Mutating a minibinder against the Obg domain of Treponema denticola GTPase Obg

The target was the Obg domain of the GTPase Obg from Treponema denticola.

Target sequence: VKFADESKIRVSSGKGGNGCIAFRREKYVPMGGPSGGDGGRGGDLIFEIRRNMRTLVHLRHKRVYKAKNGGGGEGSQRFGKKGDDCIIPLPPGCVIKDPETGKTILDFGDAEEGRFVFLKGGNGGWGNCHFKTSTNQAPKTALPGQEGETREIIVELNII

Starting minibinder sequence: QSDLSLEVVREVARAFGVTEEEFEELLGADEEEYRRLYDEMMEAKDEGRDPEFFRARAFAVTAALILWVLAQ

Computed backbone of the complex, before any changes:
Amino acid sequence: VKFADESKIRVSSGKGGNGCIAFRREKYVPMGGPSGGDGGRGGDLIFEIRRNMRTLVHLRHKRVYKAKNGGGGEGSQRFGKKGDDCIIPLPPGCVIKDPETGKTILDFGDAEEGRFVFLKGGNGGWGNCHFKTSTNQAPKTALPGQEGETREIIVELNII
Amino acid sequence: QSDLSLEVVREVARAFGVTEEEFEELLGADEEEYRRLYDEMMEAKDEGRDPEFFRARAFAVTAALILWVLAQ
Repeated sequence: VKFADESKIRVSSGKGGNGCIAFRREKYVPMGGPSGGDGGRGGDLIFEIRRNMRTLVHLRHKRVYKAKNGGGGEGSQRFGKKGDDCIIPLPPGCVIKDPETGKTILDFGDAEEGRFVFLKGGNGGWGNCHFKTSTNQAPKTALPGQEGETREIIVELNII
Repeated sequence: QSDLSLEVVREVARAFGVTEEEFEELLGADEEEYRRLYDEMMEAKDEGRDPEFFRARAFAVTAALILWVLAQ
């Protein structure tokens, strides 16, 4: 009888923050040029392989992992904060599988320690400072941040 | 709406120094290409490579605008 430890979890990267619509206020000028800053990038979903781990018990207690969203852009061309990454520690020898197909997505069988980006965070949105043209000196356009990714996966550890 | 069109995007791109040939190539960009351009921009920014950052930003923002307009 083969001994196995496995857990089904839902993992998500963060959404990028929205771009800002803002304008400079200048002395004696009713409407200044655009100054809206960009949104921050969403956080990545990362697996970290650690040799000192031997089980998946932490995945039994927490089954939903989400990196933080990026912060929105601000006036004065201030960028939003990058969202914090979500780091899931795993023992060496894990295999990541698609629960719908059963197929292997990632194989960590060769026990090297390291960090592996599984889901990239969404790009930050663009503030209105980028959209100035000769015919539109005060643009009211900003782009939203990009959505992150969400997947369900099976994390499998075969212990001999 | 006061409307972001491909003509306006072309004008914005030209202001950033994107050539007409480069703009035509960017018209074919999909979400995957946009993410790659954005990653290149952020790498240059993080490494302090200012000329490369500003160039990469011009491409990244142009691709983003094109995709936004085409999704409307």

All structures and outcomes described here were computed, and none was measured in an experiment.

The first variant carried p.Phe16Tyr in binder helix 1, and its predicted interaction with the target suffered greatly relative to the starting design. Phe16 had rested against the target's His130, whereas the tyrosine variant could not be placed reliably on the target. Tyrosine adds only a hydroxyl to the ring, so the site may have lacked either room or a hydrogen-bonding partner for that group. The starting design remained the current lead.

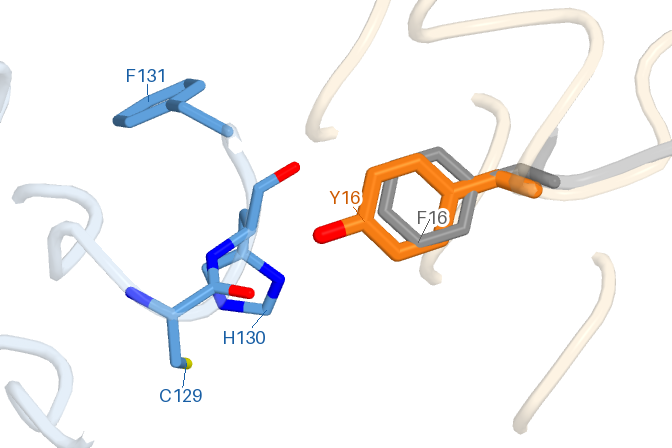
Close-up of p.Phe16Tyr laid onto the earlier design's pose, with the old side chain in gray, the new one in orange, and target residues Cys129, His130 and Phe131 in blue. The close-ups each come from a single predicted structure, whose polar contacts are dashed; the text counts only contacts that most of the models share.

Variant p.Arg35Asn, in helix 3, was predicted to be strongly affinity-enhancing. Arg35 had formed a hydrogen bond to the backbone of the target's Gly121. Asn35 bonded instead to the target's Asn123 and Gln146, while the binder's Tyr34 stopped packing against Asn123. A short amide can both donate and accept hydrogen bonds, which probably suited these amide partners. Removing a positive charge near the target's Lys120 may also have helped. This variant became the current lead.

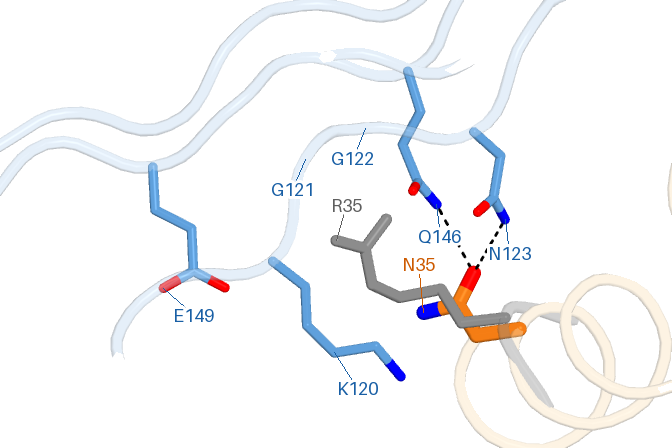
Close-up of p.Arg35Asn with target residues Lys120, Gly121, Gly122, Asn123, Gln146 and Glu149.

Next came p.Ala60Leu, in helix 4. Relative to the current lead, modelled affinity was sharply lowered. Ala60 had sat against the target's Trp126, and with leucine there was no dependable bound arrangement. The binder's Tyr38, Met41, Arg57, Val61 and Ala64 also gathered around this tryptophan, so a larger side chain at position 60 probably took up space that the ring needed. Alanine was kept.

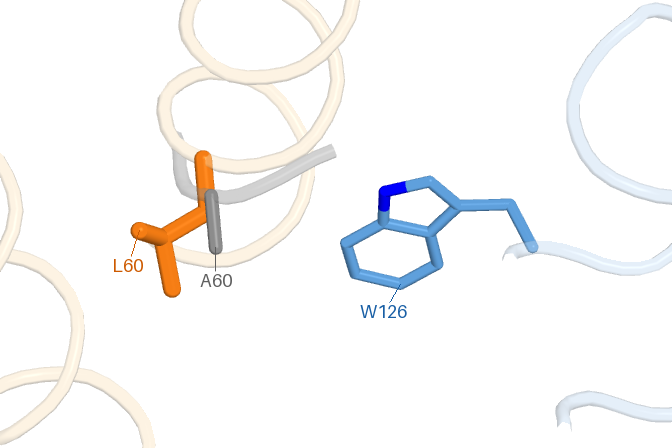
Close-up of p.Ala60Leu with target residue Trp126.

The next change paired p.Ala63Val with p.Leu65Ala, both in helix 4, and the binder's predicted hold on the target became much looser. Ala63 had made no lasting contact with the target, while Leu65 had lain against its Phe131 and Leu143. The variant had no well-defined binding position. Valine branches close to the backbone and could have strained the helix, and shortening the leucine removed hydrophobic surface, but this variant alone could not separate the two effects. It was set aside.

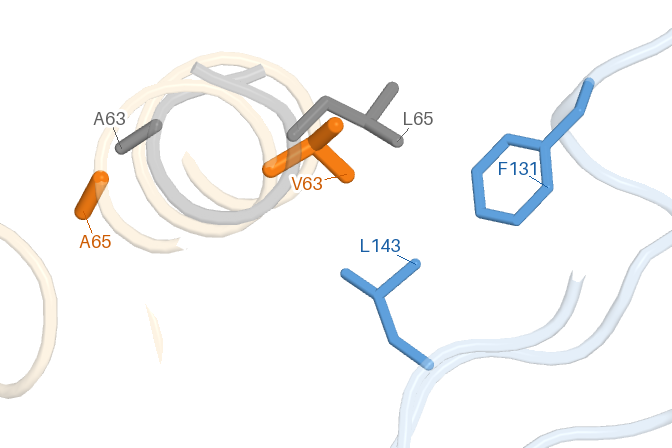
Close-up of p.Leu65Ala and p.Ala63Val laid onto the earlier design's pose, with target residues Phe131 and Leu143.

The computed affinity of a variant combining p.Leu65Ala and p.Trp68Tyr, both in helix 4, came out ahead of the current lead. Ala65 only grazed the target's Phe131 and Leu143, where leucine had packed, and Tyr68 preserved the contacts that tryptophan had made with the target's Leu143 and Pro144. Meanwhile, the binder's Val61 gained contact with Phe131. The smaller side chains may have let the helix settle closer to the target, although neither mutation could be credited from this comparison alone. Both joined Asn35 in the current lead. Since alanine was acceptable at position 65 here, the preceding loss probably involved Val63 or the pairing of Ala65 with Trp68.

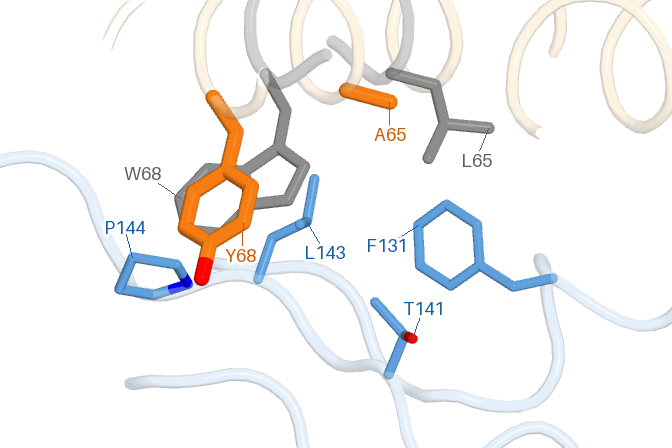
Close-up of p.Trp68Tyr and p.Leu65Ala with target residues Phe131, Thr141, Leu143 and Pro144.

Benchmarked against this current lead, the p.Val12Thr variant ranked far lower for predicted binding. Val12, in helix 1, had packed against the target's Phe131, and the threonine variant yielded no trustworthy complex. Threonine has nearly the shape of valine but replaces a methyl group with a hydroxyl. That suggested a penalty for polarity beside the aromatic ring, and the mutation was not kept.

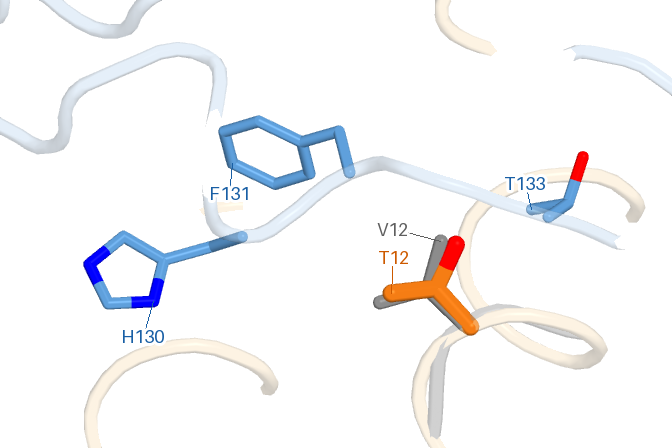
Close-up of p.Val12Thr laid onto the earlier design's pose, with target residues His130, Phe131 and Thr133.

When p.Val12Thr was combined with p.Arg57Gln in helix 4, the modelled interaction with the target suffered, though less than with p.Val12Thr alone. Thr12 touched the target's Phe131 as valine had, and Gln57 lay against the target's Trp126 and His130 as arginine had. Glutamine seemed to soften the cost of threonine, but the contacts did not show why, and it was not tested by itself. The lesson was that keeping the same partners did not guarantee the same predicted affinity. The current lead retained Val12 and Arg57.

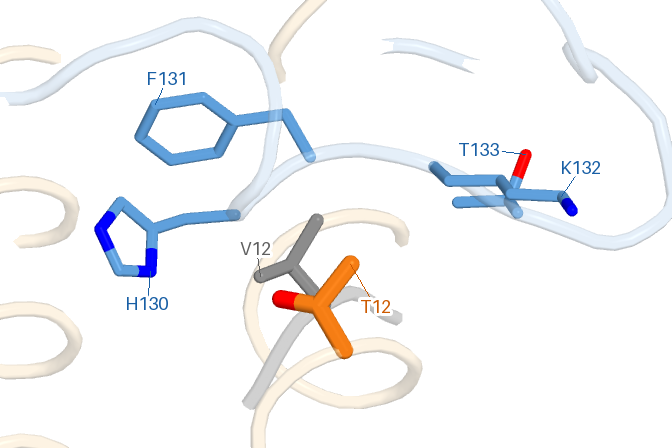
Close-up of p.Val12Thr with target residues His130, Phe131, Lys132 and Thr133.

Variant p.Ala65Leu, which restored the starting residue at this helix 4 position, was classed by the prediction as strongly affinity-lowering. Leucine again packed against the target's Phe131 and Leu143, which alanine had only brushed, but the binder's Val61 lost its contact with Phe131. This variant isolated position 65 and showed that alanine was favored when Tyr68 was present. Leucine may have acted as a wedge, making contacts of its own while holding the neighboring helical turn away from Phe131. Ala65 stayed.

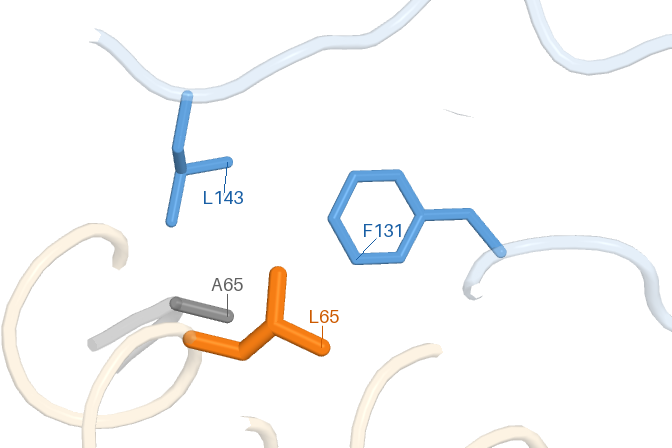
Close-up of p.Ala65Leu with target residues Phe131 and Leu143.

The following variant carried p.Val12Glu in helix 1. Its expected affinity for the target fell far below that of the current lead. Valine had offered a nonpolar surface to the target's Phe131, and with glutamate the binder's placement became uncertain. Burying a carboxylate means stripping away its water, a cost that a phenyl ring does little to repay. As with threonine, the result pointed to a need for hydrophobic character, and valine was retained.

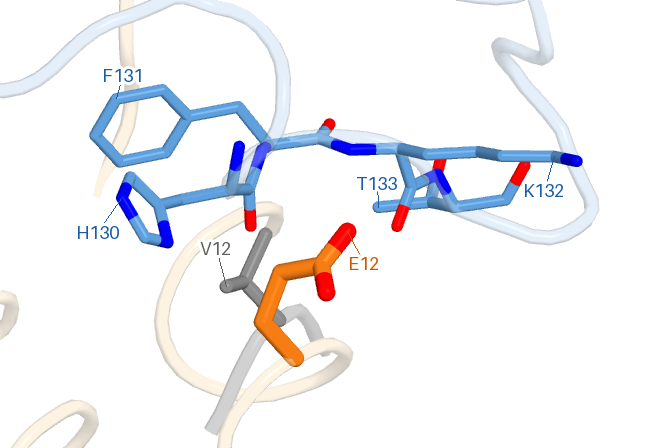
Close-up of p.Val12Glu laid onto the earlier design's pose, with target residues His130, Phe131, Lys132 and Thr133.

With p.Ala60Tyr in helix 4, the binder's computed hold on the target was far looser. The fit of alanine against the target's Trp126 gave way to a complex that could not be modelled with any certainty. Aromatic rings can pack well against tryptophan, but only where there is room, and tyrosine probably overfilled the site as leucine appeared to have done. The current lead was unchanged.

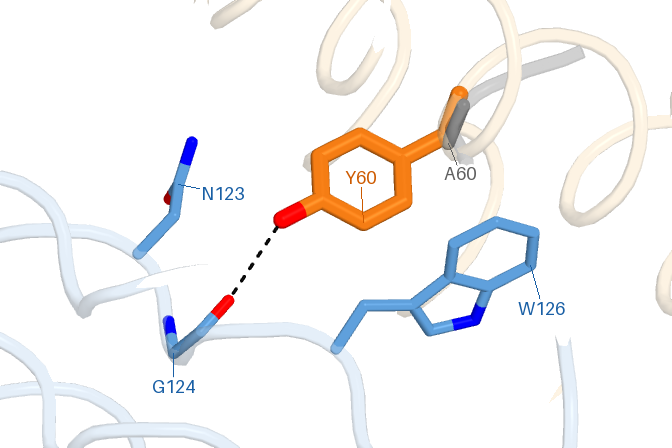
Close-up of p.Ala60Tyr with target residues Asn123, Gly124 and Trp126.

The predicted affinity of the p.Val61Met variant, set against the current lead, came out far behind. At this helix 4 position, methionine reached the same target residues as valine, namely Trp126, His130 and Phe131, and the binder's Tyr34 regained its packing against the target's Asn123. These contacts did not explain the loss. One possibility was that a long, flexible side chain fitted less snugly than compact valine and gave up more freedom on binding. Val61 was kept.

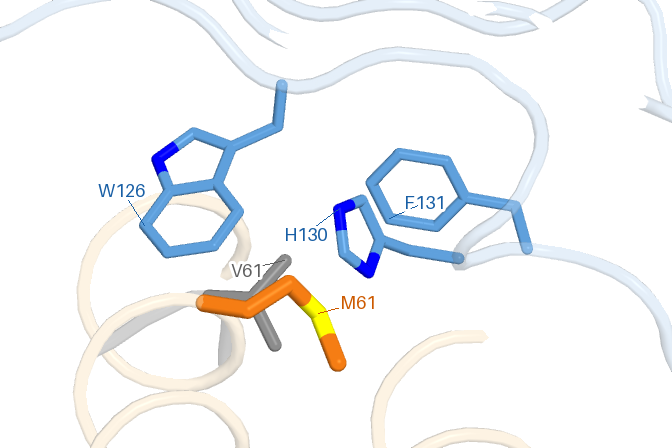
Close-up of p.Val61Met with target residues Trp126, His130 and Phe131.

Compared with the current lead, a variant bearing p.Leu4Ser and p.Ala60Trp ranked much lower for modelled binding. Leu4, in the binder's N-terminal loop, had touched the target's Thr141, and Ala60 had adjoined the target's Trp126. No convincing bound structure emerged for the variant. Crowding by tryptophan would have agreed with the other enlargements at position 60, but losing the leucine contact could also have contributed. Neither mutation was carried forward.

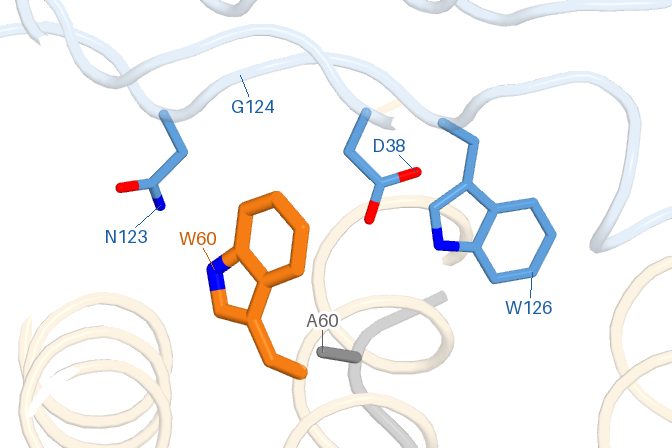
Close-up of p.Ala60Trp with target residues Asp38, Asn123, Gly124 and Trp126.

The predicted interaction between the target and the variant with p.Asp3Tyr and p.Tyr38Arg suffered severely. Asp3, in the N-terminal loop, had hardly reached the target's Thr141. Tyr38, in helix 3, had packed against the target's Arg41, Asn123 and Trp126 and formed a hydrogen bond to the backbone of its Gly124. The variant found no reliable seat on the target. Replacing that ring with a positive charge beside Arg41 seemed the likelier cause, although the mutations were not tested apart. Both were dropped.

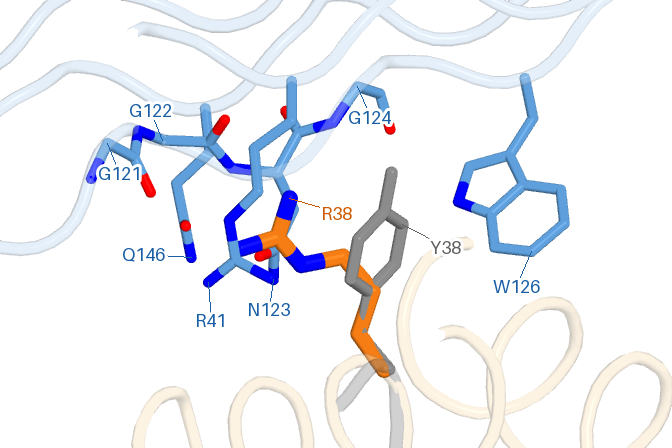
Close-up of p.Tyr38Arg laid onto the earlier design's pose, with target residues including Arg41, Asn123, Gly124 and Trp126.

The variant joining p.Asp39Tyr in helix 3 with p.Tyr68Trp in helix 4 was computed to be strongly affinity-lowering. Asp39 had formed salt bridges with the target's Arg41 and Lys120. Tyr39 lay against both and hydrogen-bonded to Arg41, but offered no negative charge. Trp68 contacted the target's Leu143 and Pro144 as tyrosine had, while the binder's Glu11 lost its hydrogen bonds to the side chain and backbone of the target's Ser134. The missing polar interactions plausibly mattered, but the loss could not be assigned to either mutation alone. The current lead stood.

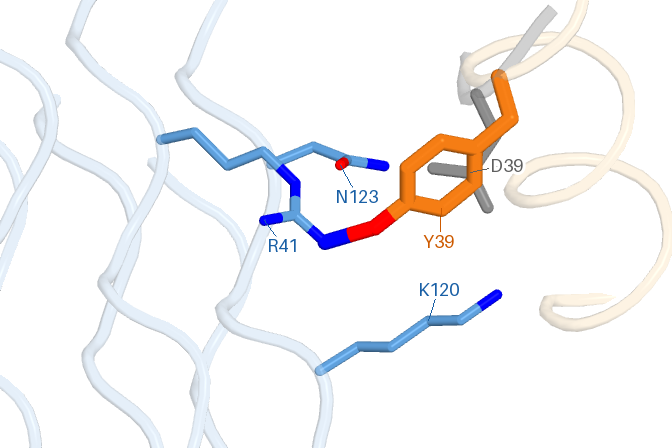
Close-up of p.Asp39Tyr with target residues Arg41, Lys120 and Asn123.

Another variant combined p.Val9Ile and p.Phe16Glu, both in helix 1. Relative to the current lead, its predicted affinity was greatly lowered. Val9 had no persistent target contact, Phe16 had leaned on the target's His130, and the variant's binding mode was left unresolved. Together with the earlier tyrosine result, this was consistent with a preference for a nonpolar ring at position 16, though an effect of Ile9 could not be excluded. Neither mutation was adopted.

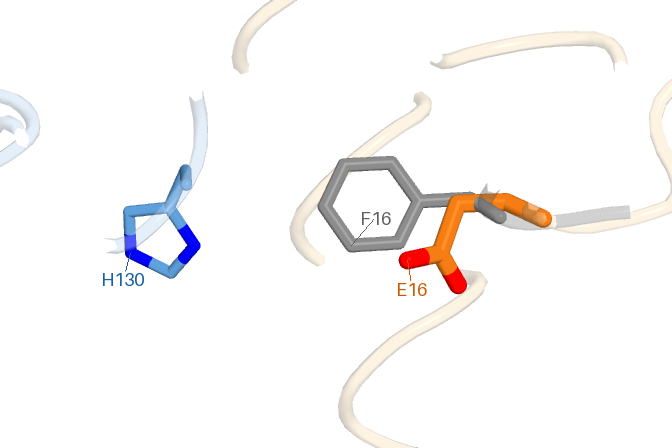
Close-up of p.Phe16Glu laid onto the earlier design's pose, with target residue His130.

With p.Val12Glu in helix 1 and p.Glu31Asp in helix 3, the binder's expected hold on the target was much looser. Val12 had met the target's Phe131, and Glu31 had hydrogen-bonded to the target's Gln146, but the variant gave no credible complex in which to follow those contacts. Glutamate at position 12 had already caused a large predicted loss by itself, so the effect of shortening Glu31 remained unknown. The variant was not retained.

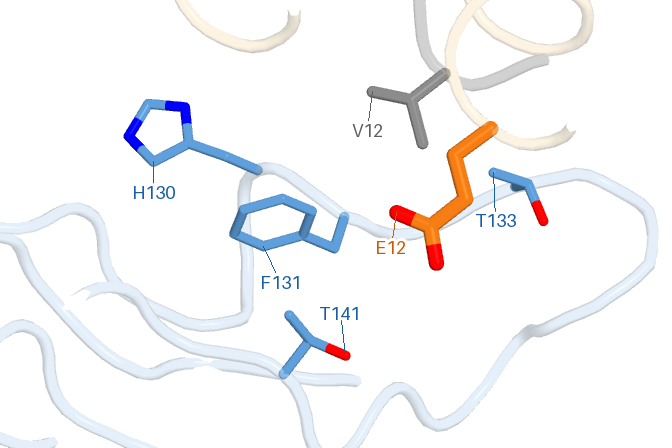
Close-up of p.Val12Glu with target residues His130, Phe131, Thr133 and Thr141.

The best design overall carried p.Arg35Asn, p.Leu65Ala and p.Trp68Tyr. It ranked far above the starting design for predicted binding, and its interface was modelled with confidence.

Final minibinder sequence: QSDLSLEVVREVARAFGVTEEEFEELLGADEEEYNRLYDEMMEAKDEGRDPEFFRARAFAVTAAAILYVLAQ

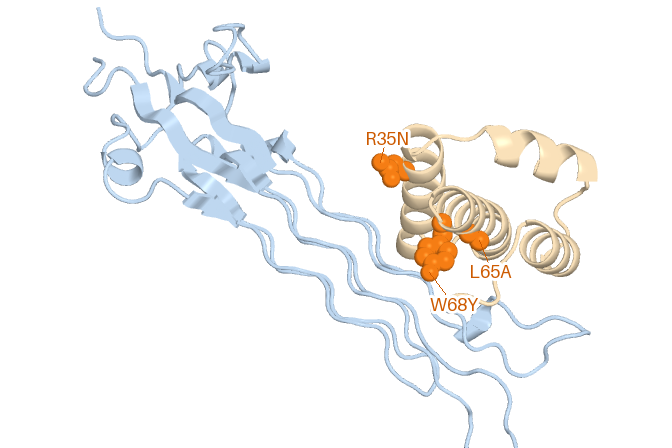
The whole final complex, with the target in pale blue, the binder in pale orange, and the side chains that differ from the start as orange spheres.

The predictions favored a binder that left room for the target's Trp126 and surrounded it with Tyr38, Met41, Arg57, Ala60, Val61 and Ala64, with a hydrogen bond from Tyr34. Against the target's His130 and Phe131, they favored nonpolar side chains of closely matched size: valine at binder positions 12 and 61, and phenylalanine at 16. Small Ala65 was preferred alongside aromatic Tyr68, which covered the target's Leu143 and Pro144.

Among the polar contacts, the predictions favored a short, neutral amide at binder position 35, facing the target's Asn123 and Gln146. The best design also kept acidic residues, with Asp39 facing the target's Arg41 and Lys120, Glu31 facing its Gln146, and Glu11 facing its Ser134, although no variant isolated their contributions. The changes to avoid, according to the predictions, were bulk at position 60, methionine at 61, leucine at 65 alongside Tyr68, and added polarity or charge at 12 and 16. Variants that replaced Tyr38 or Asp39 also fared poorly, though each carried a second mutation.